Reading a nanobody interface on a GAF domain

The surface this nanobody covers is mostly helical, with hydrophobic side chains set among charged ones and short stretches of strand and loop at its edge. It belongs to a GAF domain-containing protein from Atopobiaceae.

Target: MAEKVDYSLVAEQLKELAEGDERWLPALSNAAALIWDQVSDINWVGFYLVDGADDQSLVLGPFQGRVACTSIPFGSGVCGTAAREDAAQLVPDVHAFPGHIACDSASKSEVVVPLHRQLSDGSQQVVGVLDCDSPEKARFTECDLRGFRLLASVIEESVALVPYR

Starting nanobody: EVQLVESGGGTVQPGGSLRLSCEVSGTIYSIYLAGWDRQAPGKQRELVATISRRGFTNYADSVKGRFAISRDKDKNTVYLEMNNLKPEDTAVYYCDVMEYDPTTGEFEDSWGQGTQVTVSS

This is the structural model for those sequences.
Amino acid sequence: MAEKVDYSLVAEQLKELAEGDERWLPALSNAAALIWDQVSDINWVGFYLVDGADDQSLVLGPFQGRVACTSIPFGSGVCGTAAREDAAQLVPDVHAFPGHIACDSASKSEVVVPLHRQLSDGSQQVVGVLDCDSPEKARFTECDLRGFRLLASVIEESVALVPYR
Amino acid sequence: EVQLVESGGGTVQPGGSLRLSCEVSGTIYSIYLAGWDRQAPGKQRELVATISRRGFTNYADSVKGRFAISRDKDKNTVYLEMNNLKPEDTAVYYCDVMEYDPTTGEFEDSWGQGTQVTVSS
């Protein structure tokens, strides 16, 4: 019996965990585990972080699911597009997405939300993405996107996000 | 426990601009995420823009570069500046806030009643 996802409740739990330990590795590891446990009908959830050495690619961070691509250039695939455009991506069919990268052939739909840090001049910088895949087409709706935006905002506010080094 | 009042909607020609305002009042704890959704006739509600407590913004691809979300913390007001408007931007625009209540430890979602934006030649 599948239940609708209560993103407010997930956000409450995530906020408490991240405030307990704001370091990105433990915080994002627990975030992935929490989302994995609470969001039904998914086959992958995790993070990519901007590569601090070149600023034009993403490096695999903490995740739940099967093995994944370890590096994704900006503009490649759904994650790379979200990072380059600094815009969320809600993809009902990954195989119809221009430039799709098939890291896991079982994935059919995907939602990706950018993650930011604030620089000393007050501007925002993309430092990564939160990515979630499903083996079902059109698994994610605008309600799910709003939910993932809330989770991303909790992460941005509570976790010491930095580019991967 | 909060009330949201949208204003600034109206009719404009293609290429025009509008500024939407969402005034938040009542018992306000901490606005963690604020945003604008829109719903065009016959379409599903669509997330347009969000702004976090610390000012991180995010936009739908369809409006990135044309729309700008901001807020005035002193007035508890959220703005959406819409530039270079197109007929496809015609919709009812809804303001929303996700508030964190530290006394209960809960997030609570609140929505405005909407304001109509019409882009017509």
């Amino acid at each position: 019996m599948a239940e609708k996802v209560d993103y407010s409740l997930v956000a409450e739990q995530l906020k408490e965990l991240a405030e307990g330990d704001e370091r990105w590795l433990p915080a994002l590891s627990n975030a992935a585990a929490l989302i994995w446990d609470q969001v039904s009908d998914i086959n992958w959830v995790g993070f990519y972080l901007v590569d601090g050495a070149d600023d034009q690619s993403l490096v695999l961070g903490p995740f739940q699911g099967r093995v994944a691509c370890t590096s994704i250039p900006f503009g490649s695939g759904v994650c790379g597009t979200a990072a380059r455009e600094d815009a969320a991506q809600l993809v009902p069919d990954v195989h119809a997405f221009p430039g799709h990268i098939a890291c896991d052939s079982a994935s059919k739909s995907e939602v990706v939300v950018p993650l930011h840090r604030q620089l000393s001049d007050g501007s925002q910088q993309v430092v990564g993405v939160l990515d979630c895949d499903s083996p079902e087409k059109a698994r994610f709706t605008e309600c799910d996107l709003r939910g993932f935006r809330l989770l991303a905002s909790v992460i941005e506010e509570s976790v010491a996000l930095v580019p991967y080094r | 426990e909060v009330q949201l009042v949208e204003s600034g909607g109206g009719t404009v020609q293609p290429g025009g601009s509008l500024r939407l305002s969402c005034e938040v009042s009542g018992t306000i704890y901490s606005i963690y995420l604020a945003g604008w959704d829109r719903q065009a006739p016959g379409k599903q509600r669509e997330l347009v823009a969000t702004i976090s407590r610390r000012g991180f913004t995010n936009y739908a691809d369809s409006v990135k570069g044309r729309f700008a979300i901001s807020r005035d913390k002193d007035k508890n007001t959220v703005y959406l500046e819409m530039n270079n408007l197109k007929p496809e931007d015609t919709a009812v625009y809804y303001c929303d806030v996700m508030e964190y209540d530290p006394t209960t430890g809960e997030f609570e979602d609140s929505w405005g009643q909407g304001t109509q934006v019409t882009v017509s030649s």

However plausible they look, all structures and binding effects here are computed, not measured. Residues are numbered sequentially along each chain, without an antibody scheme. Each step mutates the reference, meaning the best binder so far, and is compared with it.

Q: How does Y32L+E106K affect binding to the starting design's target?

A: Predicted binding suffers badly. In the reference, CDR1's Tyr32 rests on the target's Ser153, Val154 and Glu157, and CDR3's Glu106 on its Glu12. The variant has no reliable pose, so its contacts are unknown, and neither mutation can be blamed alone.

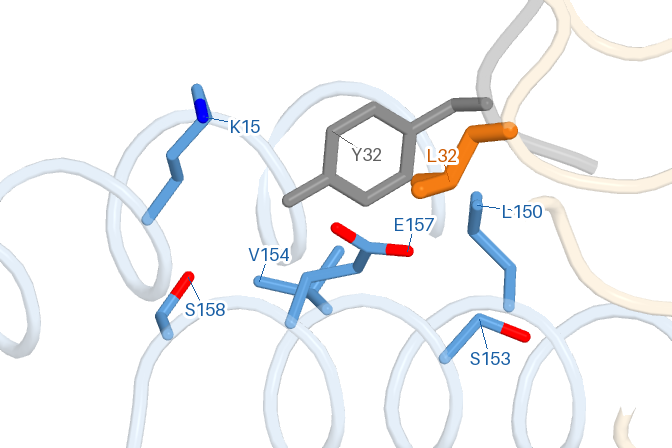
Y32L near the target's Ser153, Val154 and Glu157, with the old side chain gray, the new one orange and target residues blue. Only one of the repeated predictions is pictured each time, with dashes for its possible hydrogen bonds; the description keeps to bonds found in a majority of the models.

Q: Could E106Y boost binding?

A: No, predicted binding stays about level. The binder's Tyr106 lies against the target's Glu12 as the glutamate did, suggesting that this contact needs no negative charge. The reference stands.

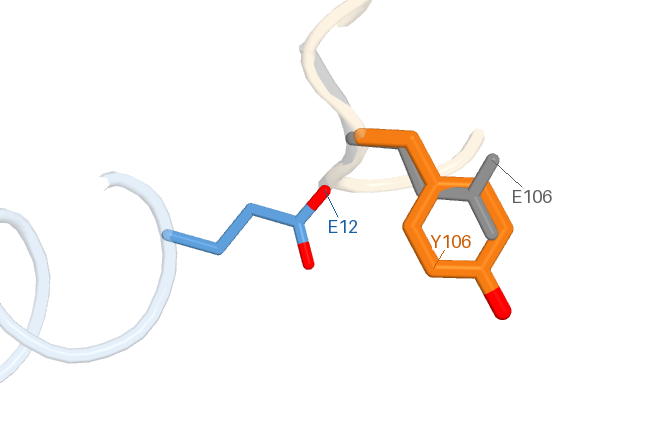
E106Y beside the target's Glu12.

Q: Suppose we introduce F56V. What happens?

A: Predicted binding increases, and this becomes the reference. In CDR2, Val56 keeps the phenylalanine's contacts with the target's His116 and Gln124. A compact side chain may sit more easily against these strands, though the unchanged partners do not explain the gain.

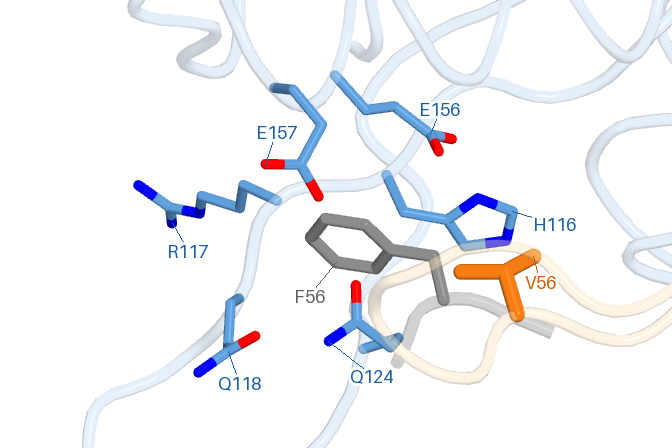
F56V with the target's His116, Gln118 and Gln124.

Q: If we introduce F107Y, should we expect improvement?

A: No, expect a steep decline, with no dependable pose. CDR3's Phe107 nestles among the target's Ser8, Ala11, Glu12, Lys15, Leu150 and Val154, and its backbone hydrogen-bonds to Glu12. Tyrosine adds only a hydroxyl, so this partly hydrophobic site may lack room or a partner for it.

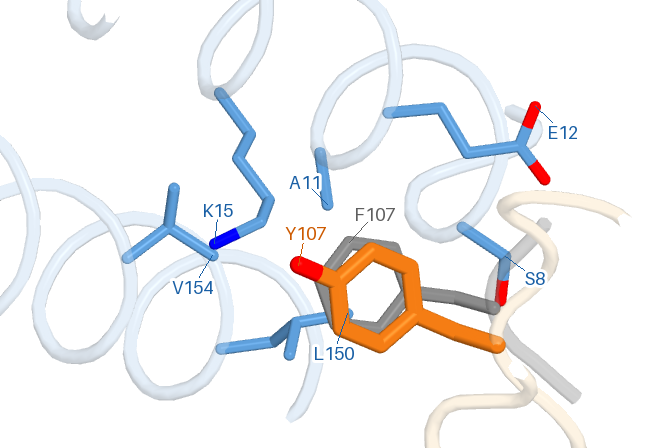
F107Y among the target's Ala11, Glu12, Leu150 and Val154.

Q: What is the likely effect of L33E+E106N?

A: A large predicted loss, with no trustworthy pose. CDR1's Leu33 normally contacts the target's Arg149 and Leu150, and a charge beside that leucine could be costly. The binder's Asn106 removes a negative charge near the target's Glu12, but any benefit is hidden in the pair.

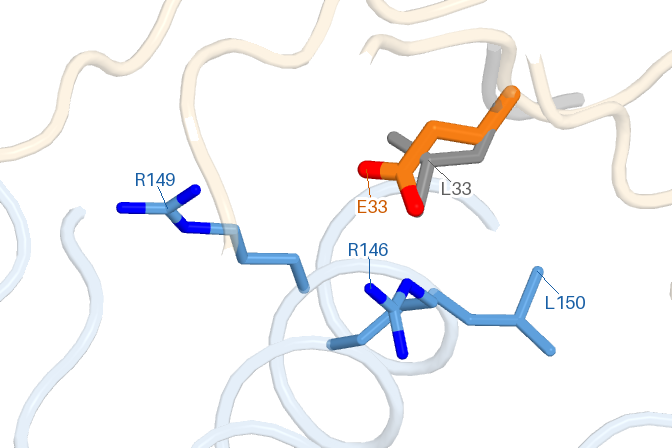
L33E, overlaid on the earlier pose, near the target's Arg146, Arg149 and Leu150.

Q: How would you characterise L33W?

A: Modelled binding suffers greatly. The binder's Trp33 keeps the target's Leu150 but trades Arg149 for Arg146. The binder's Leu47 shifts its packing from the target's Glu142 to Arg149, and its Tyr32 loses a backbone hydrogen bond to Ser153. The bulky ring seems to disturb the surrounding fit.

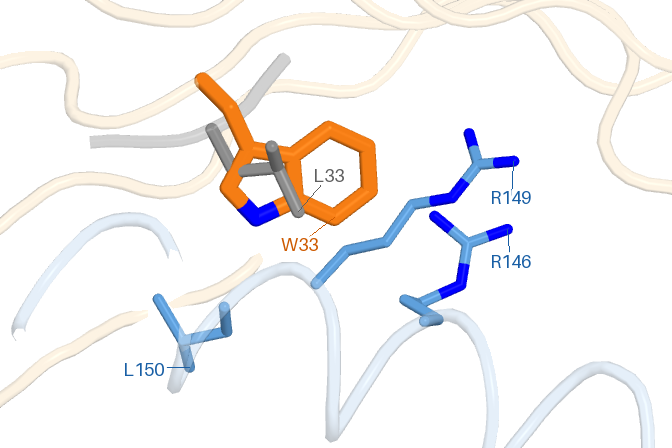
L33W with the target's Arg146, Arg149 and Leu150.

Q: Could Y100N strengthen binding?

A: No, it is predicted to stay roughly level, so the reference is kept. CDR3's Asn100 still touches the target's Lys15, although binder residues 106 and 107 lose, respectively, packing and a backbone hydrogen bond with the target's Glu12. The aromatic ring at 100 appears dispensable.

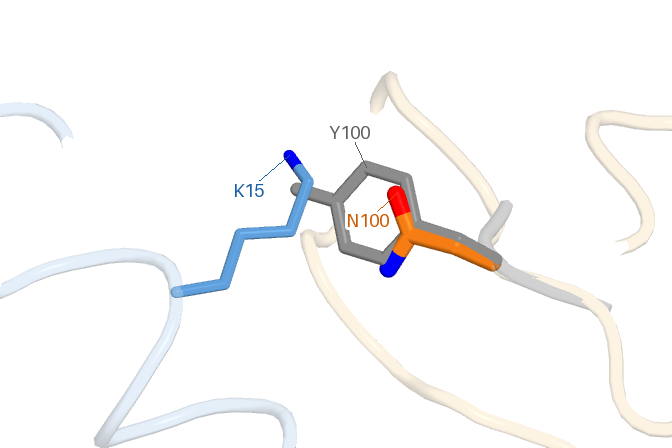
Y100N beside the target's Lys15.

Q: What happens if we introduce S52G?

A: Predicted binding falls sharply. CDR2's Ser52 only grazes the target's Ser153 and Glu156, and glycine only brushes Arg149. Yet the binder's Asp37 and Trp111 both lose the target's Arg146, and its Asn58 loses a hydrogen bond to Ala88. Serine may hold the loop in a shape that flexible glycine cannot maintain.

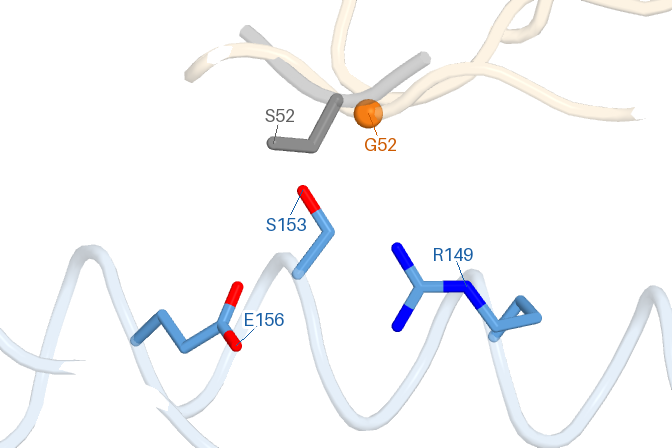
S52G near the target's Arg149, Ser153 and Glu156.

Q: Should we expect N58D to improve the binder?

A: Yes, improvement is predicted, and the mutation joins F56V in the reference. Like asparagine, CDR2's Asp58 hydrogen-bonds to the backbone of the target's Ala88 and lies against Arg149. It adds packing on Ala87 and Ala88 and a salt bridge to Arg149. Supplying a complementary charge with almost no change in shape plausibly explains the gain.

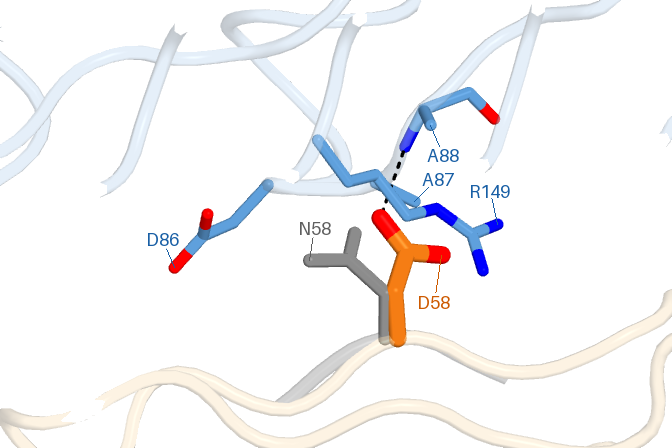
N58D with the target's Ala87, Ala88 and Arg149.

Q: What is Y100W+F107R likely to do?

A: The prediction is a heavy loss, and no convincing pose emerges. The binder's Tyr100, on the target's Lys15, grows larger, while Phe107 gives way to a positive charge near Lys15, Leu150 and Val154. The earlier result at 107 makes arginine the suspect, but the pair does not isolate it.

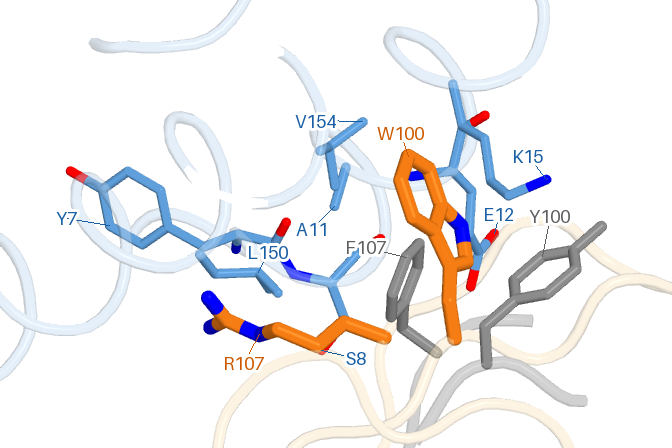
Y100W+F107R, overlaid on the earlier pose, near the target's Lys15, Leu150 and Val154.

Q: How does Y32I+Y100R affect binding?

A: Predicted binding suffers. In the reference, the binder's Tyr32 spans the target's Lys15, Ser153, Val154 and Glu157, whereas Ile32 reaches only Leu150. The binder's Arg100 stays on Lys15, but its Phe107 loses that contact and its Arg54 loses a salt bridge to Glu157. Thinner packing may be responsible, though either mutation could contribute.

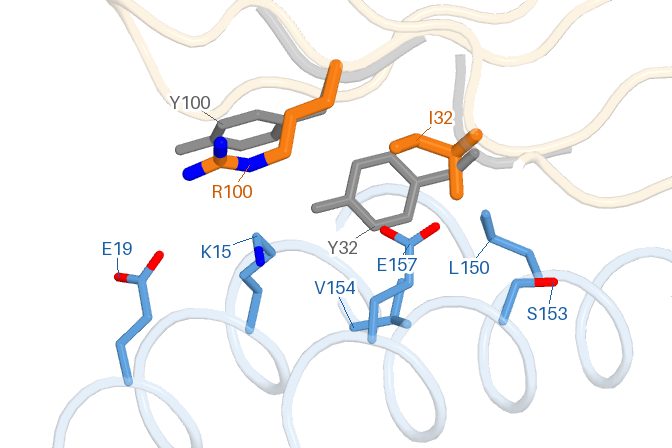
Y32I+Y100R with the target's Lys15, Leu150, Val154 and Glu157.

Q: Could L33Y+F107Q boost binding?

A: No, it is predicted to reduce binding greatly, leaving no reliable pose. The binder's Leu33 and Phe107 both press on the target's Leu150. A larger ring at one position and a polar amide at the other may both spoil that hydrophobic contact, but their effects cannot be separated.

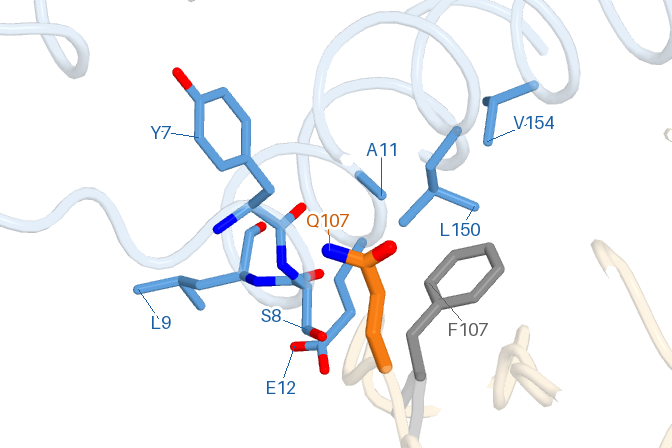
F107Q, overlaid on the earlier pose, near the target's Ala11, Leu150 and Val154.

Q: Suppose we introduce Y32R. What follows?

A: Computed binding drops steeply. The binder's Arg32 gives up the tyrosine's packing and backbone hydrogen bond, and brings a like charge close to the target's Lys15. The binder's Asp96 gains a salt bridge to the target's Arg146, but its Arg54 loses the one to Glu157. Lost packing and repulsion probably both matter.

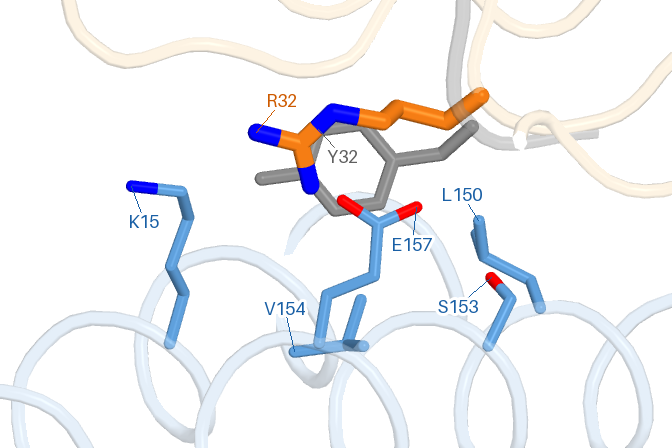
Y32R near the target's Lys15, Val154 and Glu157.

Q: If we introduce Y32K, should we expect improvement?

A: No, expect a large decline. The binder's Lys32 forms a salt bridge with the target's Glu157, but its Arg54 loses its own, and the tyrosine's broad contact is gone. Every replacement tried at 32 removes the ring, which suggests that its packing is worth more than an ion pair.

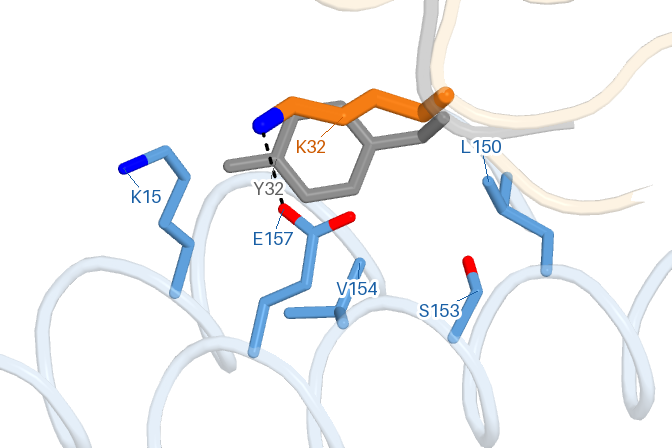
Y32K near the target's Lys15, Val154 and Glu157.

Q: What is the likely effect of R53K+D109H?

A: A predicted gain, and both mutations enter the reference. CDR2's Lys53 preserves the arginine's packing and salt bridge with the target's Glu157. CDR3's Asp109 had no steady contact, whereas His109 rests on the target's Arg146, which also gains packing from the binder's Leu33 and a salt bridge from its Asp96. Fuller contact around Arg146 may explain the gain, but neither mutation is tested alone.

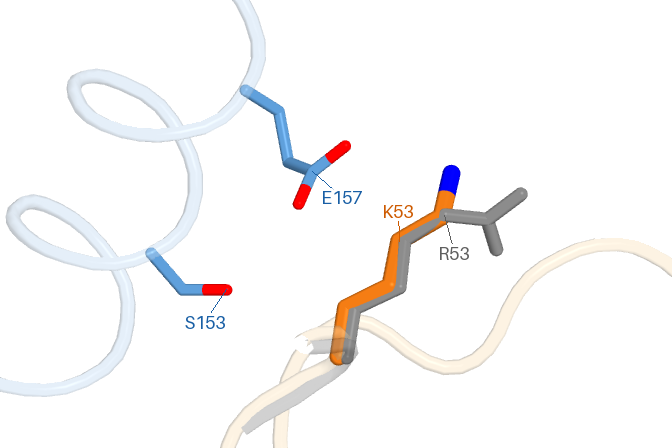
R53K with the target's Ser153 and Glu157.

The best design overall carries R53K+F56V+N58D+D109H and is predicted to bind far better than the start, with a confidently modelled interface.

Final nanobody: EVQLVESGGGTVQPGGSLRLSCEVSGTIYSIYLAGWDRQAPGKQRELVATISKRGVTDYADSVKGRFAISRDKDKNTVYLEMNNLKPEDTAVYYCDVMEYDPTTGEFEHSWGQGTQVTVSS

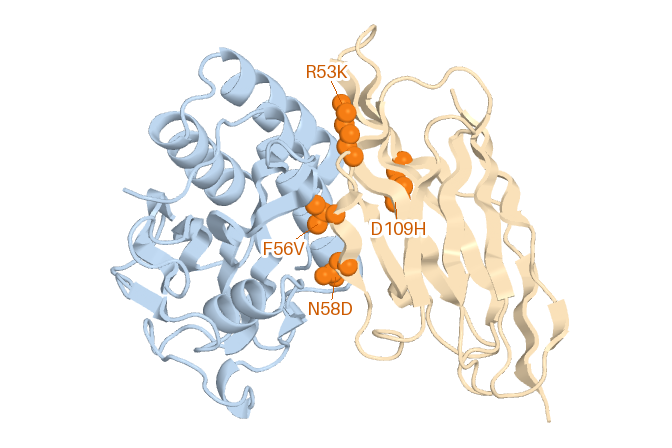
The final complex, with the target pale blue, the binder pale orange and the mutated side chains as orange spheres.

What does this target want from a binder? The predictions favor hydrophobic packing on the target's Leu150 and Val154, supplied by the binder's Tyr32, Leu33 and Phe107, with Met98 alongside. Around that patch they favor complementary charges: the binder's Asp37 and Asp96 toward the target's Arg146, and Lys53 and Arg54 toward Glu157. The binder's Asp58 suits the site beside the target's Arg149, although their salt bridge is not seen in the final model. A compact valine suits binder position 56, and His109 is favored in combination with Lys53.

Binder positions 100 and 106 look more forgiving, accepting asparagine and tyrosine respectively. The predictions argue against a positive charge in place of Tyr32, extra bulk at 33, even an added hydroxyl at 107, and glycine at 52, where a residue with little direct contact still appears to matter.